# An antibody Fv against a Streptomyces DUF5133 domain-containing protein

Target sequence: MLTPDPRYLRSLLARYADLRIAQCHGERGLEQRLEDVTYTLCVATGTTRVEDALAKADALLAAPADTASGTGPAPGGAELVA

Starting heavy and light chains, each numbered sequentially: VH: QVQLQESGPGLVKPSETLSLTCTVSGGSVSSSSFDWGWIRQPPGKGLEWIGSIYSSGSTYYNPSLKSRVTISVDTSKNQFSLKMNSMTAADTAVYYCARAHRISLGPRVLIIVGPFSYWGQGTLVTVSS VL: QSALTQPPSVSGAPGQRVAISCTGSSANVEDLTSVHWYQQLPRTAPKLLIYGNDLRLSGVPDRFSGSQSGTSASLVITGLQPEDEADYFCQSWDWITNATVFGTGTKVTVL

Modelled complex:
């Protein structure tokens, strides 16, 4: 079983979060971009729904260092612990 | 519409402690959706993030400053504050408070902080004897 | 490393195109994943223009655009106007220290 590179996974999560923030600001026309990053997150995590992708990513980034590639803080996050 | 306003002394003596307060109106410091930050700018120079605080009291500091910085929140006054010890002339700057979006994507580690979308007008703090 | 590298200044005539680079110069900020851009007019607070690399905040003119590729991000101003004369800062995240990092700043001069 391959695990995704934590840096790559964090970059996808940052993009997803930025698009979610844009929706909070009332920006329109984001549906295709959200679908694209959601699909990529699902592929990277081996899931079919964004909720499952986010839960899997959270678990993968919380895993001890000896079970995955190196981990570091999330982009733009105030609190992200390996 | 959220508004942020810095308040505090404009003059601080060397080695003393700076104490600034940001008053938030049109929104709540208790919100789970936002981080509250302090950023400074020496005259004619760039922006330096000092630290941020979340409504729980969780803080996050610039590593180069964290030994002398404390940020706190007072939910009853709808304020958050900066305390910076051991001030020197190099700390002369305009100090800004600002708000950023905070998104929790998962129960453990997935917290993402966005850009600072709302800023106070800034307050000049001069360190001089 | 606690700063992103930007050119100190760029200039252009009215109507021209200018570009401002923002580069992570060390291993801990080398891959820029989410870059925000701020405009600071003289004696005013910074104002958010672009966030998440290319998302324009509502009310920002469409002559401002952002992009990112690998270790570098760019803010482009087309149709340069006299009111665009300001300082511009990028911002990203140092993923090793978990800290907000601003760029060194770029002064845009309209000739």
């Amino acid at each position: 079983m391959l695990t995704p590179d934590p840096r790559y996974l964090r970059s996808l999560l940052a993009r997803y979060a930025d698009l979610r923030i844009a929706q909070c600001h009332g920006e329109r026309g984001l549906e295709q971009r959200l679908e694209d990053v959601t699909y990529t997150l699902c592929v990277a995590t081996g899931t079919t729904r964004v909720e499952d992708a986010l839960a899997k990513a959270d678990a993968l980034l919380a895993a001890p260092a000896d079970t995955a590639s190196g981990t570091g803080p999330a982009p733009g996050g105030a609190e992200l612990v390996a | 519409q959220v508004q942020l306003q810095e308040s505090g002394p404009g003059l601080v003596k060397p080695s003393e402690t700076l104490s600034l307060t940001c008053t938030v109106s049109g929104g709540s410091v208790s919100s789970s959706s936002f981080d509250w930050g302090w950023i400074r700018q020496p005259p004619g120079k760039g922006l330096e993030w000092i630290g941020s605080i979340y409504s729980s009291g969780s803080t996050y500091y610039n590593p180069s400053l964290k030994s002398r910085v404390t940020i706190s929140v007072d939910t009853s006054k709808n304020q958050f504050s900066l305390k910076m010890n051991s001030m020197t002339a190099a700390d002369t700057a305009v100090y800004y408070c600002a708000r950023a979006h905070r998104i929790s994507l998962g129960p453990r580690v997935l917290i993402i902080v966005g850009p600072f979308s709302y800023w106070g007008q800034g307050t000049l703090v001069t360190v001089s004897s | 490393q606690s700063a992103l590298t930007q050119p100190p200044s760029v200039s252009g005539a009215p109507g021209q195109r200018v570009a401002i680079s923002c580069t992570g110069s060390s291993a801990n900020v080398e891959d820029l994943t989410s870059v925000h851009w701020y405009q600071q007019l003289p004696r005013t607070a910074p104002k958010l223009l672009i966030y998440g690399n290319d998302l324009r905040l509502s009310g920002v003119p469409d002559r401002f655009s952002g992009s990112q590729s690998g270790t570098s991000a760019s803010l482009v101003i087309t149709g340069l106007q006299p009111e665009d004369e300001a300082d511009y800062f990028c911002q990203s995240w140092d993923w090793i220290t978990n800290a907000t990092v601003f760029g060194t700043g770029t002064k845009v001069t309209v000739l």

All structures and binding outcomes here were predicted by computer, and none was measured.

## Step 1: heavy 113, light 96

Serine in place of both heavy Val113 (CDR-H3) and light Ile96 (CDR-L3) left predicted binding about the same, so the starting design remained the baseline, the best design so far. Val113 had made a backbone hydrogen bond with target Gly76, whereas neither serine found a steady partner. The pose shifted, and light Ser58 lost its bond to target Glu27. Neither bond appeared essential.

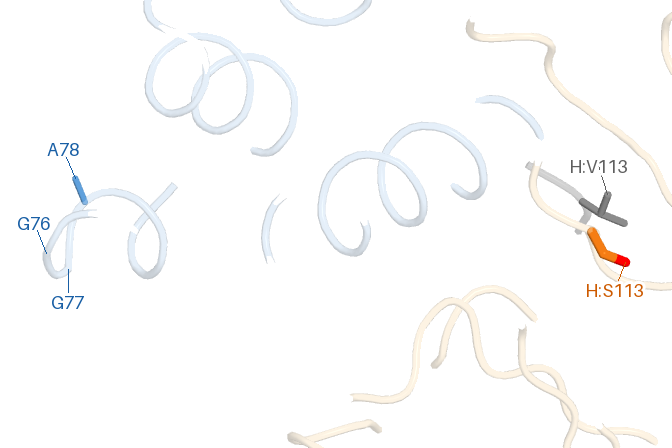
Serine (orange) in place of heavy Val113 (gray), near target Gly76, Gly77 and Ala78 (blue). Here and below, any dashes link polar atoms that lie close in one sampled model; the text goes by what most predictions agree on, which may be fewer bonds.

## Step 2: heavy 112, light 31 and 93

Leucine in place of heavy Ile112, glutamine in place of light Asp31 and methionine in place of light Trp93 made no clear difference to predicted binding, and were dropped. Packing on target Ala17, a salt bridge to target Arg7 and packing on target Gly77, respectively, faded as the pose moved. The original contacts probably contributed little.

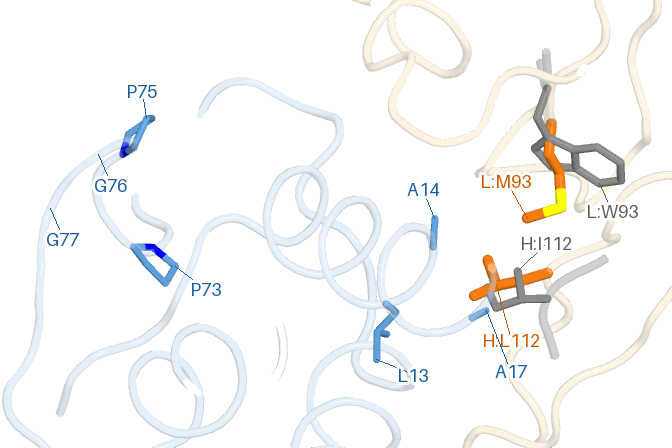
Leucine at heavy 112 and methionine at light 93, with target Leu13, Ala14, Ala17 and Gly77.

## Step 3: light 56 and 58

With asparagine in place of light Arg56 and Ser58, both in CDR-L2, the design was predicted to bind about as well, and the baseline stood. Position 56 only grazed target Glu27 either way. Asn58 kept the backbone hydrogen bond to Glu27 and added a bond to the backbone of target His25, without evident benefit.

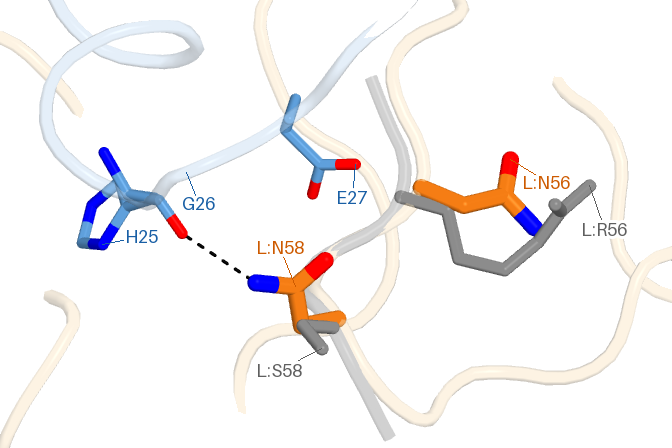
Asparagines at light 56 and 58, beside target His25, Gly26 and Glu27.

## Step 4: heavy 107, light 93

Phenylalanine in place of heavy Pro107 and glutamine in place of light Trp93 had little effect on predicted binding and were not kept. Proline had rested on target Asp58, and the ring also reached target Leu13 and Leu54. However, the pose shifted, heavy Arg108 stopped packing on Asp58, and Gln93 lost tryptophan's contact with target Gly77. Gains and losses may have cancelled.

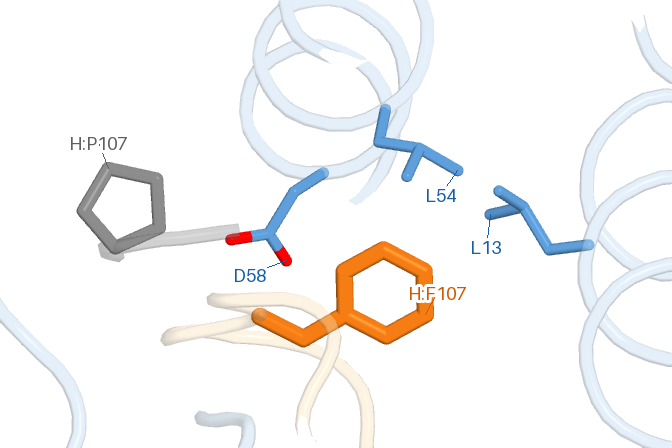
Phenylalanine at heavy 107, with the old binder overlaid on the new pose, near target Leu13, Leu54 and Asp58.

## Step 5: heavy 108, light 34

Phenylalanine in place of heavy Arg108 and arginine in place of light Ser34 (CDR-L1) were predicted to leave binding much as it was, so the baseline held. Phe108 retained the backbone bond to target Asp58, which needs no particular side chain, and extended the packing to target Ala59 and Ala62. Arg34 turned serine's hydrogen bond with target Asp18 into a salt bridge, while light Thr33 left target Ser11 in a shifted pose.

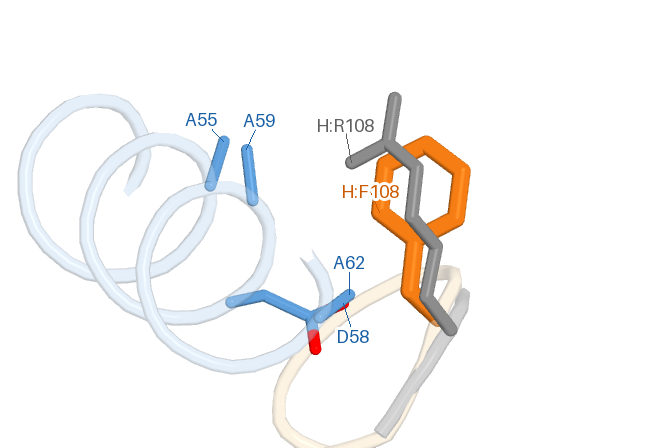
Phenylalanine at heavy 108, among target Ala55, Asp58, Ala59 and Ala62.

## Step 6: heavy 60, light 57

Leucine in place of heavy Tyr60 (CDR-H2) and lysine in place of light Leu57 (CDR-L2) were predicted to strengthen binding, and both entered the baseline. Tyr60 had only brushed target Gly77, and leucine made no steady contact. Lys57 gave up leucine's packing on target His25, lying loosely by that residue and Glu27. The pose shifted, and light framework Tyr51 packed on His25 instead. That rearrangement may have helped, but neither swap could be credited alone.

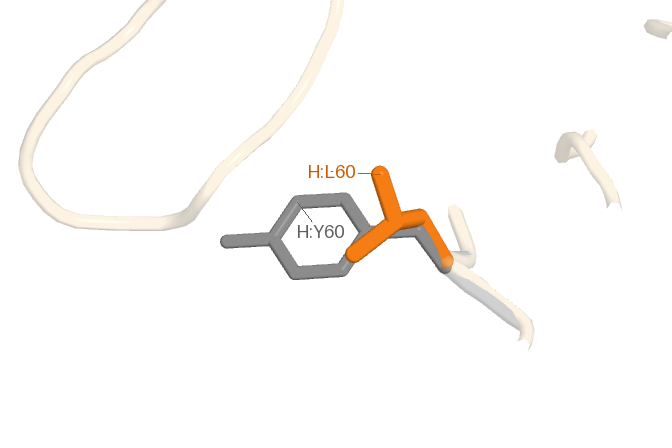
Leucine at heavy 60, with the old binder overlaid on the new pose and no target residue close enough to draw.

## Step 7: light 33 and 52

Alanine in place of light Thr33 and serine in place of light Gly52 gave a design predicted to bind worse, which was discarded. Alanine lost threonine's packing on target Arg10 and Ser11. Ser52 bonded to target Asp18, where glycine's backbone had bonded to target Arg15. As the pose moved, light Tyr51 lost its hydrogen bond to target His25, light Asp54 its salt bridge to Arg15, and light Leu55 its packing on Asp18. These losses probably outweighed the contacts heavy Val109 gained.

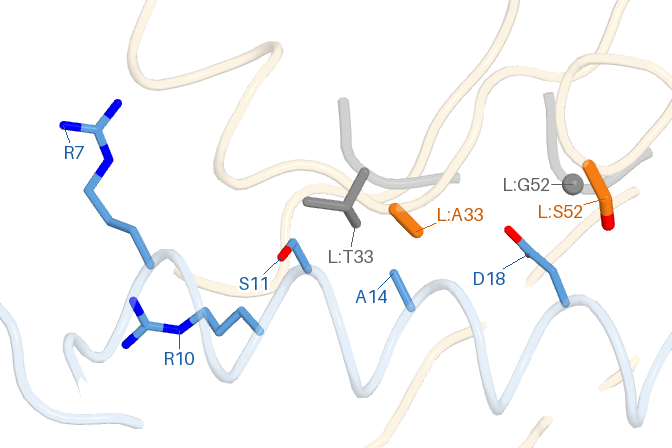
Alanine at light 33 and serine at light 52, near target Arg10, Ser11, Ala14 and Asp18.

## Step 8: heavy 101 and 107

Predicted binding hardly moved with phenylalanine in place of heavy His101 and lysine in place of heavy Pro107, and neither was adopted. Phe101 added target His25 to histidine's packing partners, Ile21 and Cys24. Lys107 exchanged packing on target Ala55 and Asp58 for a backbone bond to Asp58. In the altered pose, light Glu30 paired with target Arg7, but heavy Arg108 and Leu110 stopped packing on Asp58, perhaps offsetting the gains.

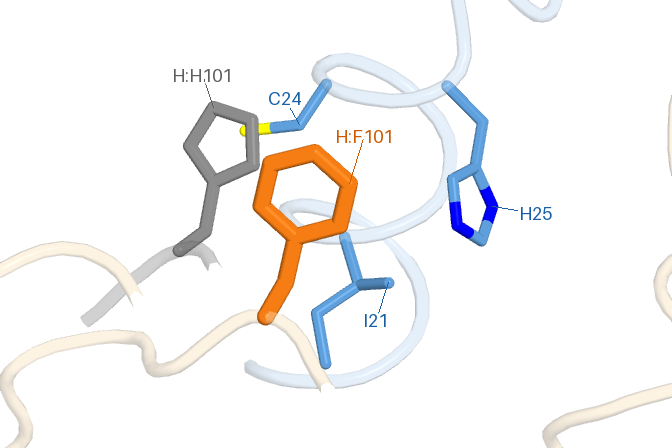
Phenylalanine at heavy 101, against target Ile21, Cys24 and His25.

## Step 9: heavy 107, light 57 and 95

Tyrosine in place of heavy Pro107, glutamine in place of light Lys57 and tyrosine in place of light Trp95 were predicted to weaken binding greatly, and were set aside. Tyr107 added packing on target Leu54 and a bond to the backbone of target Glu51. Gln57 remained peripheral, and Tyr95 lay on target Arg10 as tryptophan had. The pose shifted, however, separating heavy His101 from target Cys24, loosening heavy Arg108 on target Asp58 and breaking light Tyr51's bond to target His25. Bulk at 107 alone was an unlikely explanation, since phenylalanine had been tolerated.

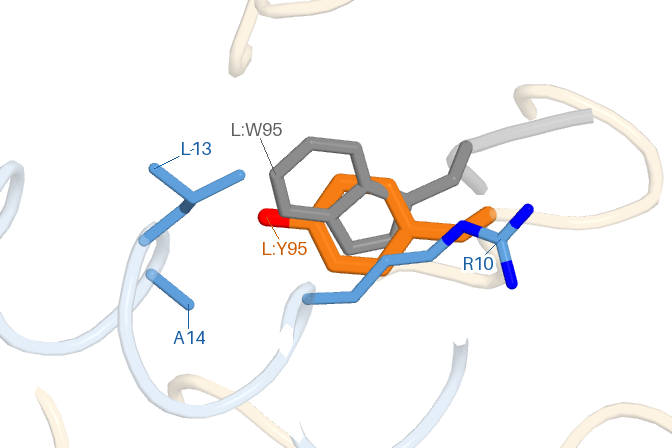
Tyrosine at light 95, near target Arg10, Leu13 and Ala14.

## Step 10: light 34 and 57

The design with asparagine in place of light Ser34 and arginine in place of light Lys57 was predicted to bind worse, leaving the baseline unchanged. Asn34 preserved the hydrogen bond to target Asp18 and added packing and a hydrogen bond at target Ala14. Arg57 skimmed target Glu27 but no longer His25. These contacts did not explain the decline.

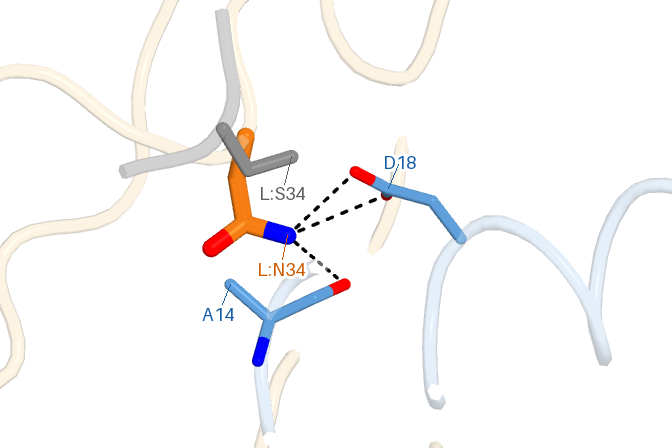
Asparagine at light 34, beside target Ala14 and Asp18.

## Step 11: heavy 101, light 31 and 55

Tyrosine in place of heavy His101, glycine in place of light Asp31 and isoleucine in place of light Leu55 were predicted to strengthen binding, and all were carried forward. Tyr101 covered target His25 as well as Ile21 and Cys24. Position 31 had no steady partner before or after. Ile55 stayed on target Asp18 but traded Leu19 for Ala22, and light Tyr51 gained packing on target Glu27. A closer fit along this helix was a plausible cause, although phenylalanine had made the same contacts at 101 in step 8 without a net gain.

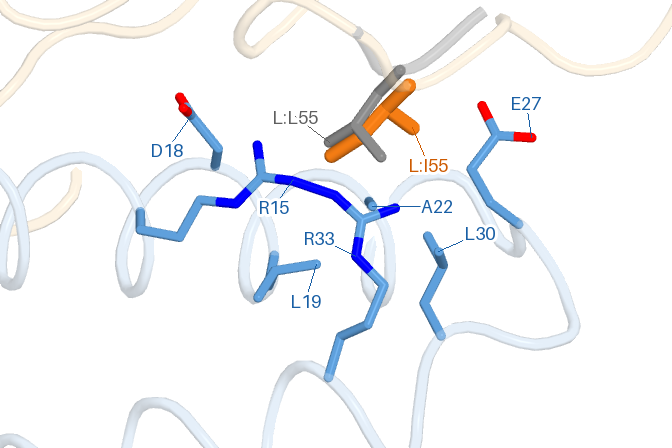
Isoleucine at light 55, with target Asp18, Leu19, Ala22 and Leu30.

## Step 12: light 30, 32 and 58

Glutamine in place of light Glu30, isoleucine in place of light Leu32 and lysine in place of light Ser58 neither strengthened nor weakened predicted binding appreciably, and were left out. Gln30 still packed on target Arg7 but could not form glutamate's salt bridge, suggesting that pairing was dispensable. Position 32 lost a faint contact with target Val81, and Lys58 kept the backbone bond to target Glu27.

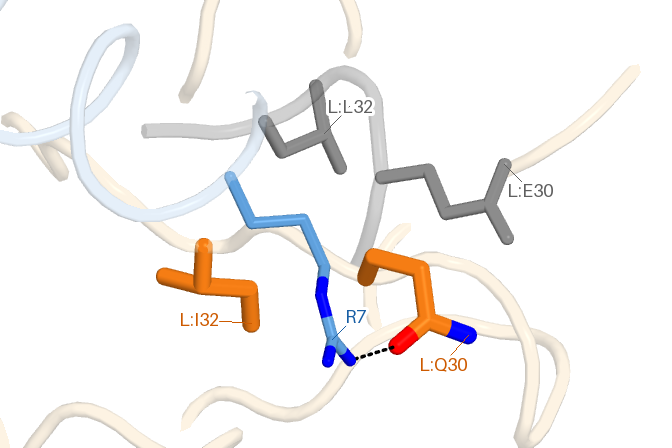
Glutamine at light 30 and isoleucine at light 32, with target Arg7.

## Step 13: light 34 and 55

With tryptophan in place of light Ser34 and tyrosine in place of light Ile55, the design was predicted to bind far worse and was dropped. Trp34 spread over target Ala14, Arg15 and Asp18 but lost serine's hydrogen bond. Tyr55 left Asp18, reaching target Glu27 and Leu30 and bonding to Arg33. The pose shifted, and both light Tyr51 and heavy Ser117 lost their hydrogen bonds to target His25. Together, the large rings may have pushed the binder out of position.

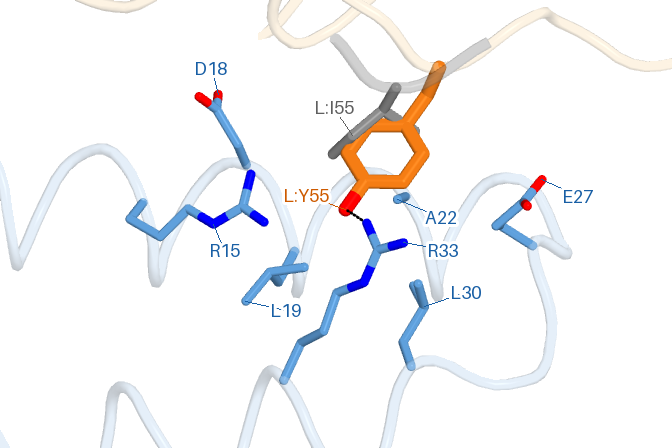
Tyrosine at light 55, near target Ala22, Glu27, Leu30 and Arg33.

## Step 14: heavy 109, light 95

Glycine in place of heavy Val109 and methionine in place of light Trp95 yielded a design predicted to bind better, which became the baseline. Position 109 made only glancing contact with target Asp58 in either form. Met95 kept tryptophan's packing on target Arg10 but not on Leu13, and light Glu30 gained a salt bridge to Arg10. A slimmer neighbor may have allowed that pairing, or glycine may have relaxed CDR-H3, but the effects were not separated.

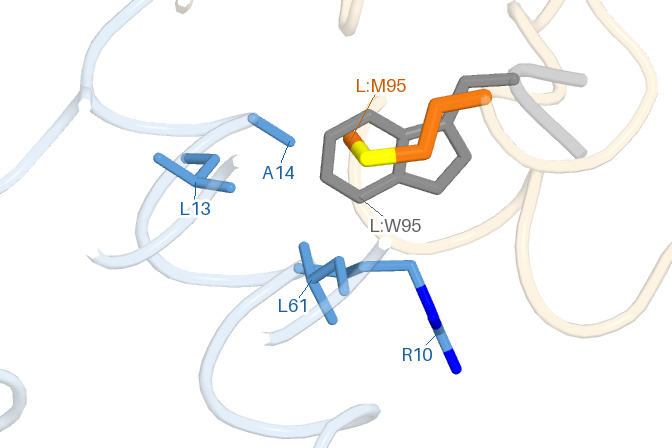
Methionine at light 95, near target Arg10, Leu13, Ala14 and Leu61.

## Step 15: heavy 109, light 34 and 55

Lysine in place of heavy Gly109, threonine in place of light Ser34 and aspartate in place of light Ile55 were predicted to weaken binding sharply, and none was kept. Lys109 stayed marginal, while Thr34 retained the bond to target Asp18 and added packing on Ala14 and Arg15. Asp55 formed salt bridges with target Arg15 and Arg33 but abandoned isoleucine's packing on Asp18, Ala22 and Leu30. Light Tyr51 also lost its packing and hydrogen bond on target His25. The new charge pairs apparently could not make up for these losses.

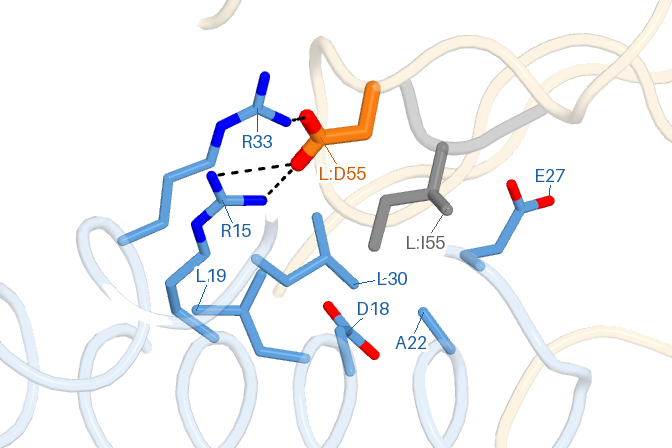
Aspartate at light 55, with target Arg15, Asp18, Ala22, Leu30 and Arg33.

## The resulting design

The best design came from step 14 and was predicted to bind far better than the start, with a confidently modelled interface. It carried heavy Leu60, Tyr101 and Gly109, and light Gly31, Ile55, Lys57 and Met95.

Its sequences: VH: QVQLQESGPGLVKPSETLSLTCTVSGGSVSSSSFDWGWIRQPPGKGLEWIGSIYSSGSTLYNPSLKSRVTISVDTSKNQFSLKMNSMTAADTAVYYCARAYRISLGPRGLIIVGPFSYWGQGTLVTVSS VL: QSALTQPPSVSGAPGQRVAISCTGSSANVEGLTSVHWYQQLPRTAPKLLIYGNDIRKSGVPDRFSGSQSGTSASLVITGLQPEDEADYFCQSWDMITNATVFGTGTKVTVL

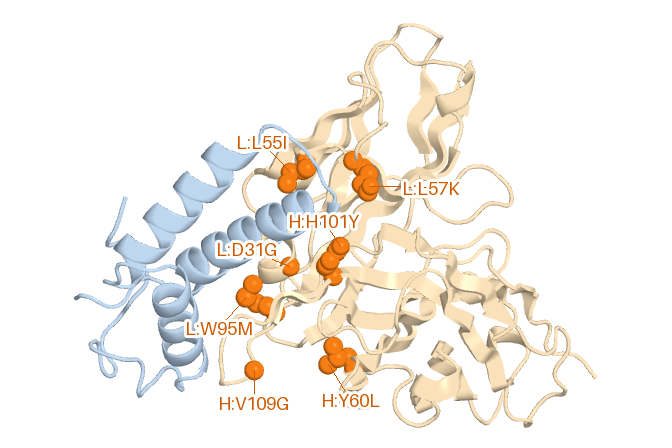
The whole final complex, with the target pale blue, the binder pale orange and the side chains that differ from the start as orange spheres.

## What the predictions favored

The predictions favored hydrophobic coverage of the target helix running from Leu13 to His25. Heavy Ile103, Leu105 and Ile112 supplied aliphatic packing across target Leu13, Ala14, Tyr16, Ala17 and Ile21, while the ring of heavy Tyr101 covered Ile21, Cys24 and His25. The backbones of heavy Arg108 and Leu110 held target Asp58.

On the light chain, Tyr51 and its hydrogen bond to target His25 looked most worth protecting: the bond disappeared in every design predicted to bind far worse. The best design also had a compact aliphatic side chain at light 55 against target Ala22 and Leu30, and a small hydrogen-bonding serine at light 34 facing target Asp18. No replacement of that serine accompanied a gain. Flexible methionine at light 95 packed on target Arg10, and lysine at light 57 lay on His25, though each arrived alongside another swap.

The predictions argued against large rings at light 34 and 55 together, and against combinations that traded packing at 55 for charge or disturbed CDR-L2. Contacts with the target's glycine-rich tail seemed expendable, and extra contacts tended to bring no benefit when they displaced those around target His25 and Asp58.